The target is the transcription antitermination factor NusB from Erysipelothrix sp., possibly just one domain of it. The site is a largely helical surface, edged by loops, that mixes aromatic, aliphatic and polar side chains.

Target sequence: MIRQNERENAMIYLYQMLVKAEAKIEDILGDDGLLSDDFSGVIDNVLENIRNYRTLLDQQLIDWTFERLGFIEQAILLLALAEQKVLDTPKSVIIDEAIILSKKFSDEDSYKLVNATLDKVIQ

The binder is a nanobody, numbered sequentially rather than by an antibody scheme.

Starting sequence: EVQLVESGGGLVQAGGSLGLSCSASGLTFSSYDMGWYRQAPGKQREFVARILVKGATFYADTVKGRFTISRDNAKNTVYLQMNSLKPEDTAVYYCSSVRNPEDDYWGQGTLVTVSS

Every structure and every effect reported here is computed, and none is measured.

At the start, the binder's CDR1 and CDR2 loops face target Y15, Q16 and F105, while CDR3 lies against target F71. Mutations are always in the binder, and each variant is built on the running best.

## Variant 1: position 52

In terms of binding the target, L to F at position 52 presumably makes the binder far superior to the starting design. The leucine, in CDR2, packs against target Y15 and F105. Phenylalanine keeps both and also reaches target I72, while binder D33 now packs against Y15. The larger, flat ring probably fills this hydrophobic patch more completely. This variant becomes the running best.

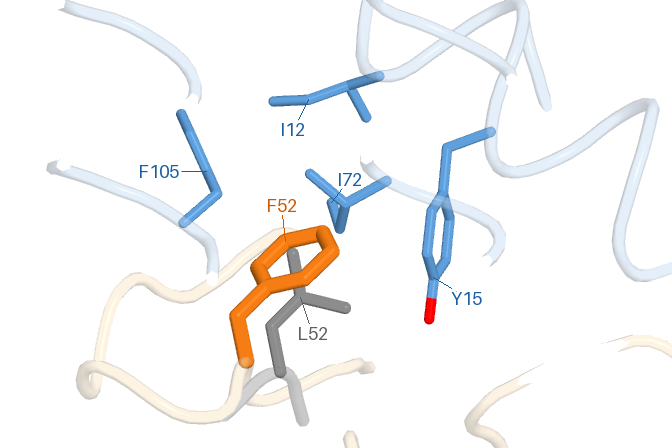
L to F at position 52 near target I12, Y15, I72 and F105, with the old side chain gray, the new one orange and target residues blue. Here and below, any dashes link polar atoms that lie close in one sampled model; the discussion ignores those that don't recur across predictions.

## Variant 2: position 52

So here's the deal with F to V at position 52: it is predicted to bind much worse. The model no longer places the binder reliably. Valine is likely too short to span target Y15, I72 and F105 as the ring does, so F52 stays.

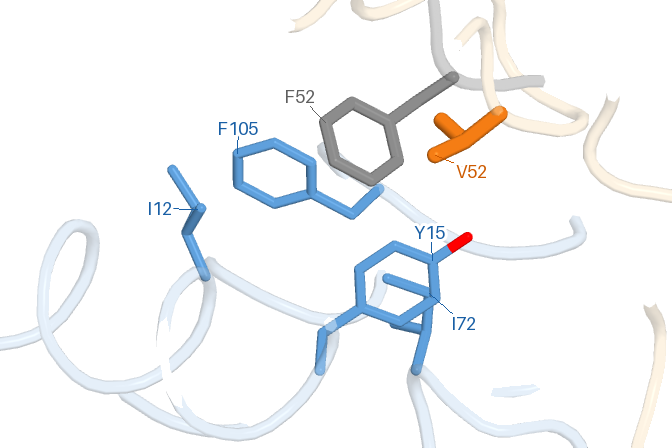
F to V at position 52, with target I12, Y15, I72 and F105.

## Variant 3: position 33

The predicted consequence of D to N at position 33 is greatly weakened binding. This CDR1 residue still hydrogen-bonds to target Y15 but stops packing against it, and a new backbone hydrogen bond between binder D61 and target D27 doesn't compensate. A charged carboxylate may simply be a better partner for the tyrosine hydroxyl than a neutral amide. D33 stays.

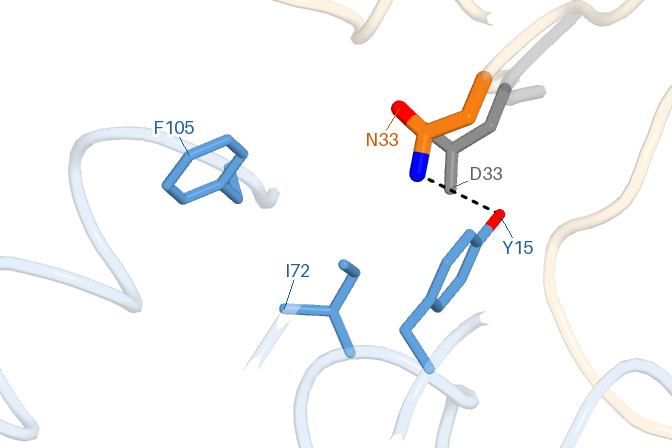
D to N at position 33, with target Y15, I72 and F105.

## Variant 4: positions 50 and 98

Combining R to Y at position 50 with V to A at position 98 presumably leaves the binder far inferior to the running best. In CDR2, R50 packs against target Y15 and hydrogen-bonds to Q16, whereas tyrosine touches both without the bond. In CDR3, alanine keeps target F71 but loses valine's contact with V19. Either loss could matter, and neither mutation is kept.

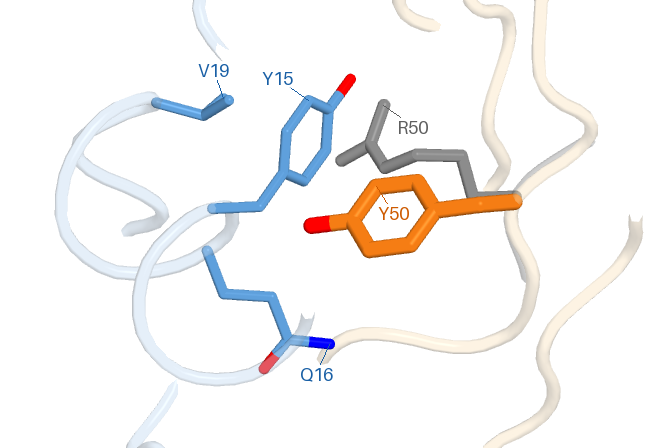
R to Y at position 50, with target Y15, Q16 and V19.

## Variant 5: position 50

With R to S at position 50, the binder is expected to bind much worse. Serine loses the packing against target Y15 and only grazes Q16, probably for lack of reach. Framework residue Y37 of the binder picks up a hydrogen bond to Q16, but that is apparently no substitute, and R50 stays.

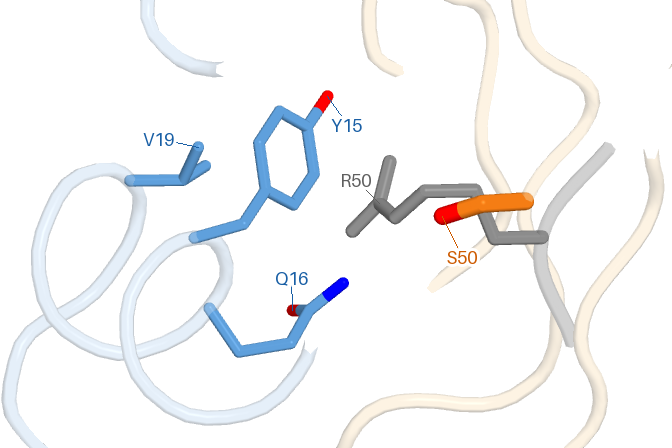
R to S at position 50, with target Y15, Q16 and V19.

## Variant 6: positions 52 and 99

The computed consequence of F to L at position 52 plus R to P at position 99 is much weaker binding, with no dependable pose. Leucine gives up the ring that reaches target I72. Proline, which is rigid and has no backbone NH, could disrupt the backbone hydrogen bond from CDR3 position 99 to target F71. The effects can't be separated here, and both mutations are dropped.

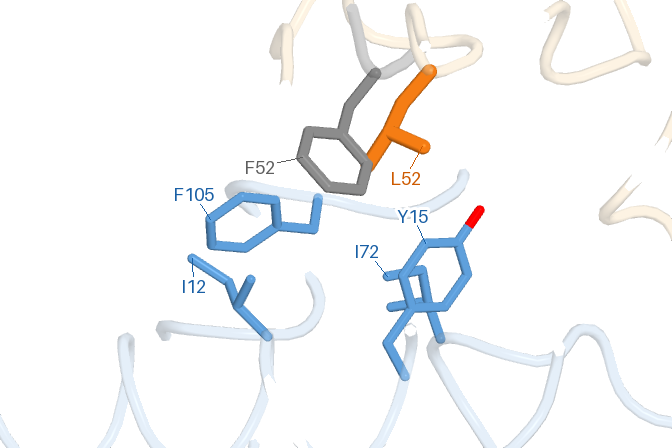
F to L at position 52, with target I12, Y15, I72 and F105.

## Variant 7: position 52

For target binding, F to N at position 52 presumably puts the binder far below the running best. Again the model can't settle on a complex. A small polar amide seems a poor match for the greasy surface of target Y15, I72 and F105, so phenylalanine remains.

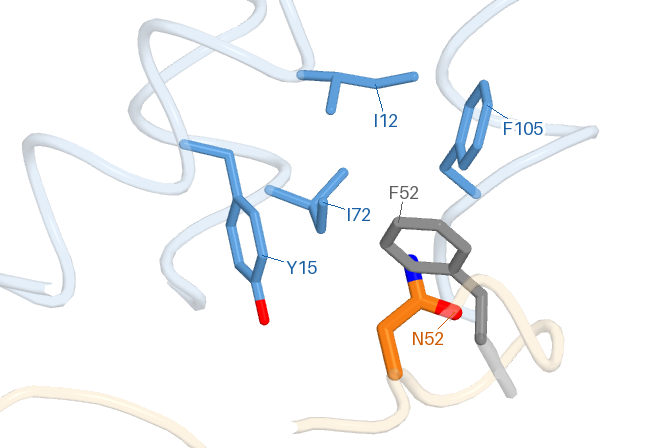
F to N at position 52, with target I12, Y15, I72 and F105.

## Variant 8: positions 52 and 101

Here's the deal with F to I at position 52 plus P to V at position 101: predicted binding is much worse. Isoleucine holds target Y15 and F105 but misses I72. In CDR3, valine keeps target F71 but loses proline's contact with E67. Elsewhere, binder N100 gains contact with target R68, while binder F47 leaves Q16. Losing I72 fits the earlier pattern, though either mutation may contribute. Neither is kept.

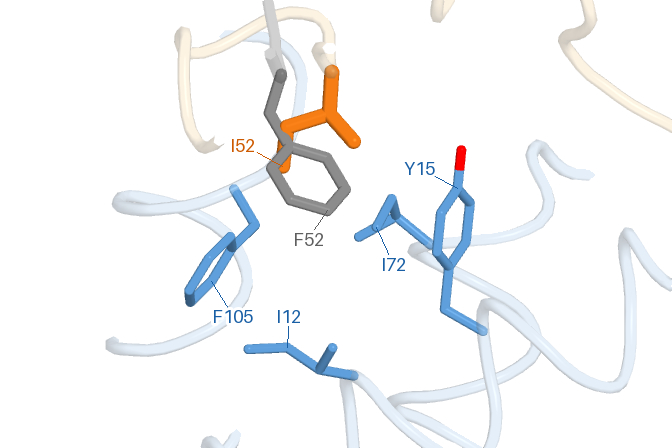
F to I at position 52, with target I12, Y15, I72 and F105.

## Variant 9: positions 54 and 100

The modelled result of K to F at position 54 plus N to D at position 100 is sharply weakened binding, with no trustworthy pose. In the running best, K54 of CDR2 hydrogen-bonds to the backbone of target K103 and packs against K104 and F105. N100 of CDR3 only brushes target residues 68 to 71. Replacing the well-connected lysine is the likelier culprit, but the added negative charge can't be excluded. Both are discarded.

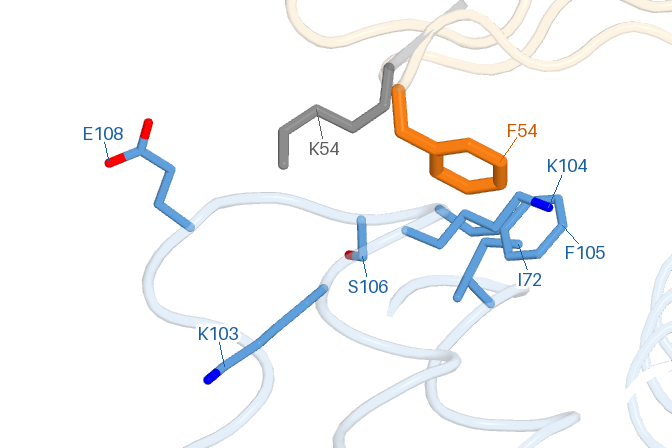
K to F at position 54, laid onto the earlier design's pose, with target K103, K104, F105 and E108.

## Variant 10: position 50

As a binder, the variant with R to M at position 50 is presumably far inferior to the running best. Methionine preserves the packing against target Y15 but loses the hydrogen bond to Q16, which again pairs with binder Y37. Since tyrosine and serine also lose this bond, the position seems to need arginine's polar tip as well as its long stem. R50 stays.

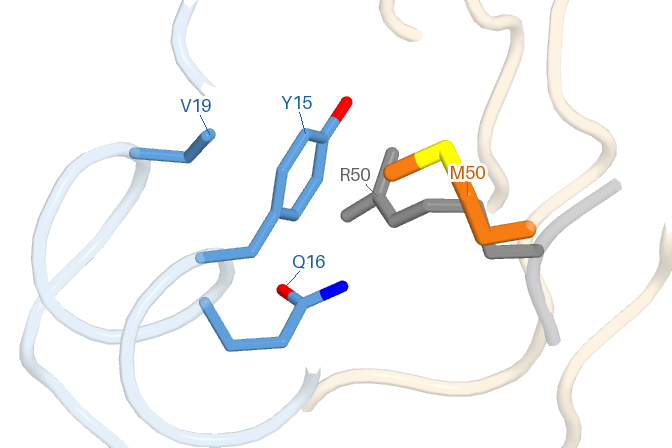
R to M at position 50, with target Y15, Q16 and V19.

## Variant 11: positions 33 and 54

Put D to I at position 33 together with K to Y at position 54, and the prediction is much worse binding. The binder has no reliable placement. Isoleucine's side chain can't hydrogen-bond to target Y15, and a stiff tyrosine may not reproduce lysine's fit along target K103 to F105. The blame can't be divided, and neither mutation carries forward.

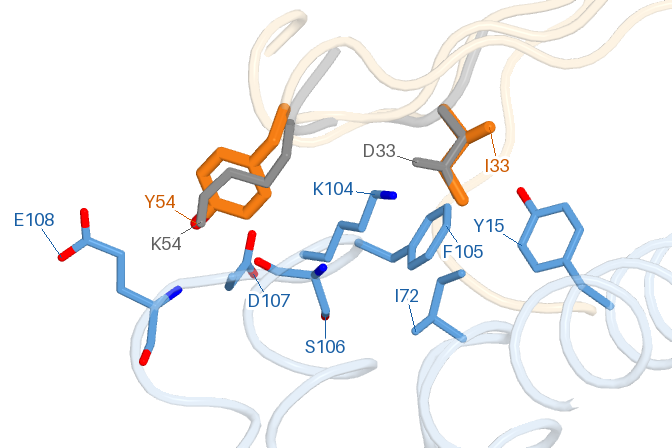
K to Y at position 54 and D to I at position 33, laid onto the earlier design's pose, with target Y15, K104 and F105.

## Variant 12: positions 53 and 56

The predicted consequence of V to I at position 53 plus A to P at position 56 is strengthened binding. Both sit in CDR2. Valine only skims target F105 and D107, whereas isoleucine packs against S106. Proline keeps alanine's contact with target F105 and adds K104. Slightly more bulk, and perhaps a stiffer loop, may give a snugger fit, though neither mutation can be credited alone. This becomes the running best.

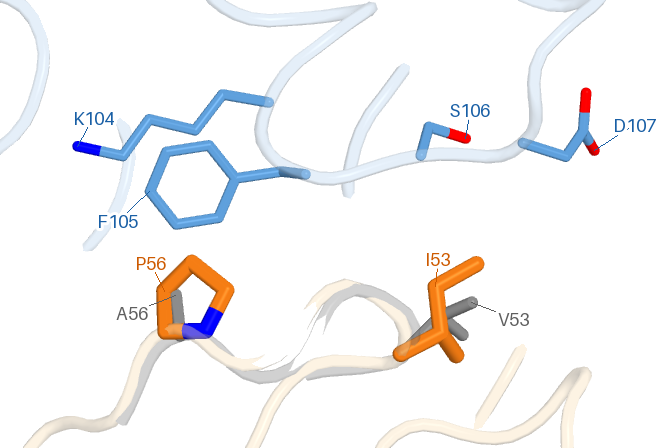
A to P at position 56 and V to I at position 53, with target K104, F105, S106 and D107.

## Variant 13: position 99

In binding terms, R to Y at position 99 presumably leaves the binder on par with the running best. The backbone hydrogen bond to target F71 survives, and tyrosine adds packing against G70. Binder Q44, K54 and N100 gain contacts too, while P101 loses target E67. The backbone probably does the main work at this position. The mutation isn't adopted.

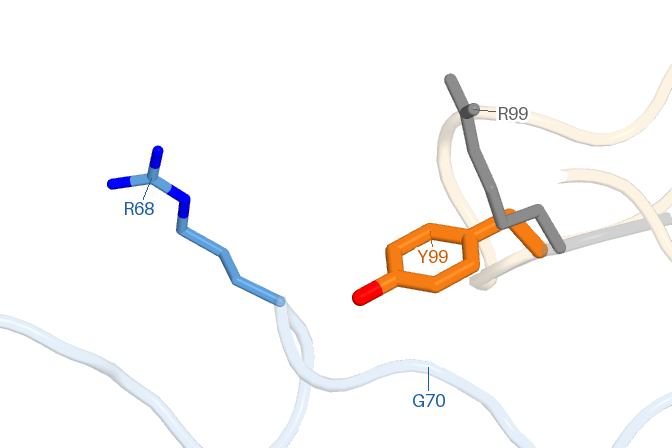
R to Y at position 99, with target R68 and G70.

## Variant 14: positions 28 and 99

The deal with T to I at position 28 plus R to Y at position 99 is that predicted binding stays about the same. Tyrosine again touches target G70 and keeps the backbone bond to F71. Position 28, in CDR1, makes no lasting target contact with either side chain, which likely explains why it adds nothing. The running best is unchanged.

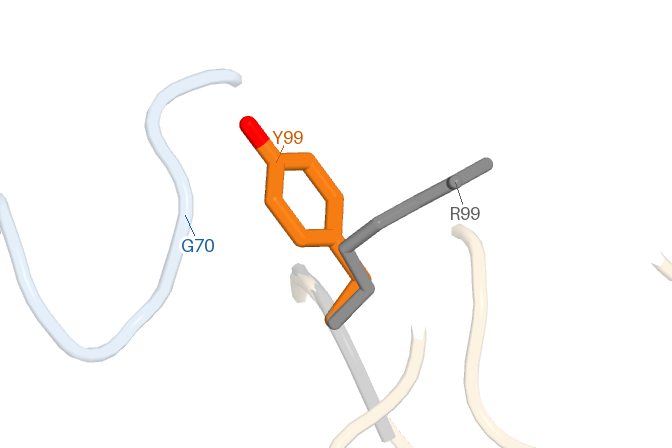
R to Y at position 99, with target G70.

## Variant 15: positions 31 and 52

The expected consequence of S to I at position 31 plus F to L at position 52 is greatly weakened binding. Neither residue at CDR1 position 31 steadily touches the target. Leucine loses target I72, binder P56 loses K104, and binder D61 sits near the like-charged target D27. New contacts from binder F47 and K54 don't make up for it. Position 52 is the main suspect, and both mutations are dropped.

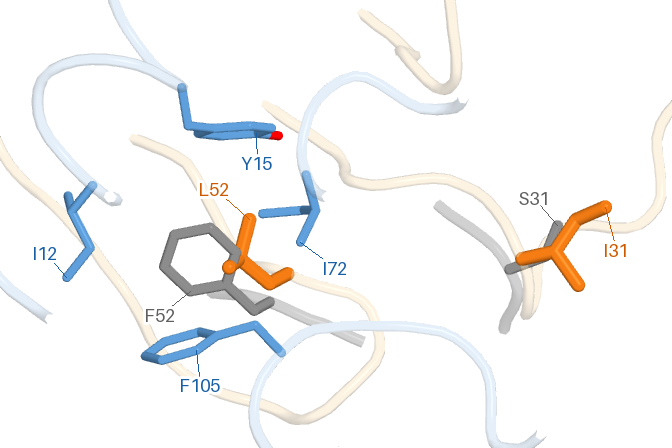
F to L at position 52 and S to I at position 31, with target I12, Y15, I72 and F105.

## Variant 16: position 101

P to F at position 101 presumably makes the binder about equal to the running best. Phenylalanine keeps target E67 but loses F71, while binder Q44, K54 and N100 gain contacts with target E22, S106 and R68, respectively. These shifts may cancel out, or this part of CDR3 may just be tolerant. Proline stays.

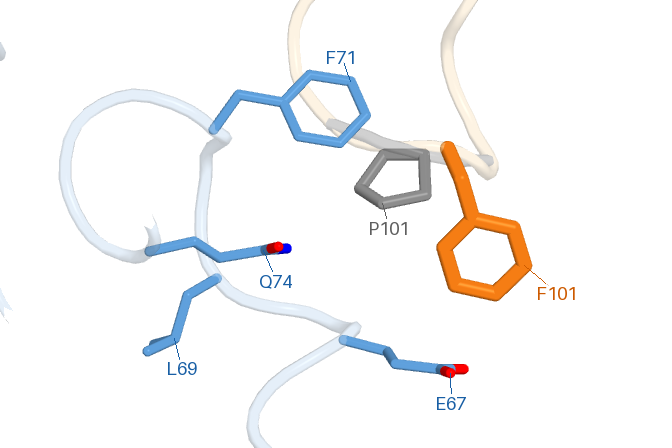
P to F at position 101, with target E67, L69, F71 and Q74.

## Variant 17: positions 52 and 99

With F to L at position 52 and R to Y at position 99, the binder is predicted to bind much worse. Tyrosine makes its usual contacts with target G70 and F71. Leucine misses target I72, and binder D33 and P56 stop packing against Y15 and K104, respectively. Because the tyrosine alone is roughly neutral, leucine is the probable cause. Neither is kept.

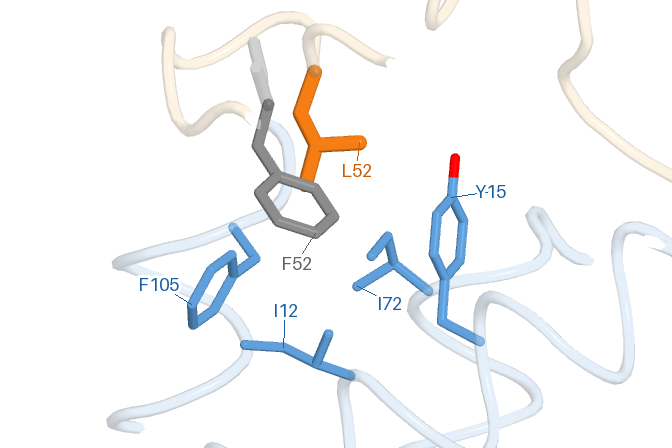
F to L at position 52, with target I12, Y15, I72 and F105.

## Variant 18: position 52

The computed consequence of F to L at position 52 on its own is much weaker binding. Leucine still touches target Y15 and F105, but not I72. Binder P56 loses target K104, although K54 gains a hydrogen bond to the S106 backbone. This mutation is enough to account for the drops in variants 15 and 17, and it suggests that I53 and P56 can't stand in for the ring. F52 stays.

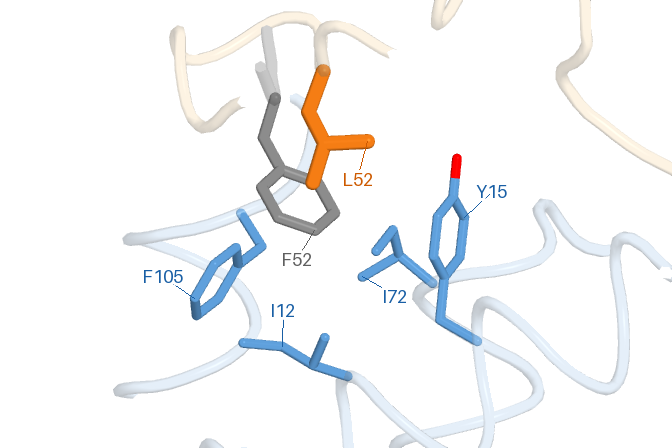
F to L at position 52, with target I12, Y15, I72 and F105.

## Variant 19: position 33

In terms of binding, D to G at position 33 presumably makes the binder far inferior to the running best. With no side chain, glycine loses both the hydrogen bond and the packing with target Y15, and a new contact between binder F58 and target L29 doesn't offset that. Along with the asparagine result, this points to the carboxylate itself mattering. D33 stays.

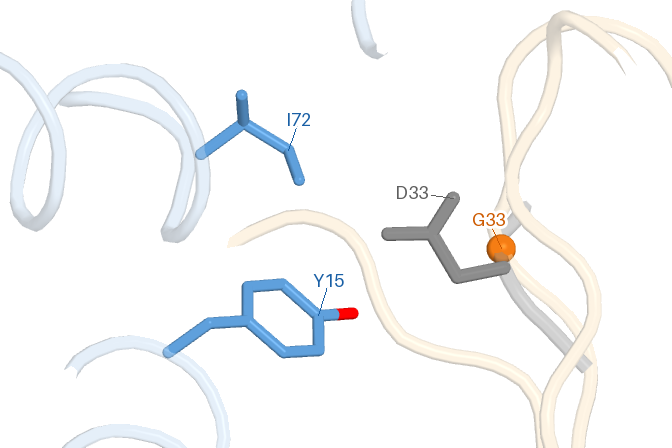
D to G at position 33, with target Y15 and I72.

## The overall best

The best design is variant 12, carrying L to F at position 52, V to I at position 53 and A to P at position 56. Its interface is modelled with confidence, and it is predicted to bind far better than the start.

Final sequence: EVQLVESGGGLVQAGGSLGLSCSASGLTFSSYDMGWYRQAPGKQREFVARIFIKGPTFYADTVKGRFTISRDNAKNTVYLQMNSLKPEDTAVYYCSSVRNPEDDYWGQGTLVTVSS

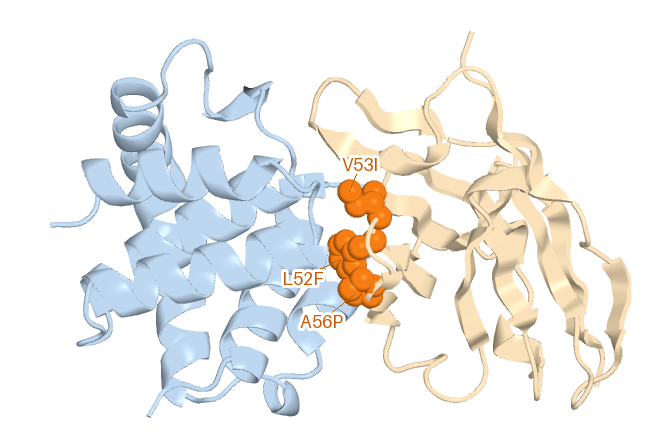
The whole final complex, with the target pale blue, the binder pale orange and side chains that differ from the start as orange spheres.

## What this target wants

Above all, the predictions favor phenylalanine at binder position 52, spanning target Y15, I72 and F105. Around it they favor aspartate at 33, hydrogen-bonded to Y15, and arginine at 50, which lies against Y15 and bonds to Q16.

Along target K103 to E108, they favor I53 and P56 as a pair, with K54 bonding to the K103 backbone and forming a salt bridge with E108. CDR3 covers target F71 through V98, P101 and the backbone of position 99. There, tyrosine at 99 or phenylalanine at 101 is tolerated without predicted gain.

The models argue against smaller or polar residues at 52, losing the carboxylate at 33, and replacing arginine at 50. Aromatics at 54, alanine at 98 and proline at 99 also look risky, though each appears only alongside another mutation.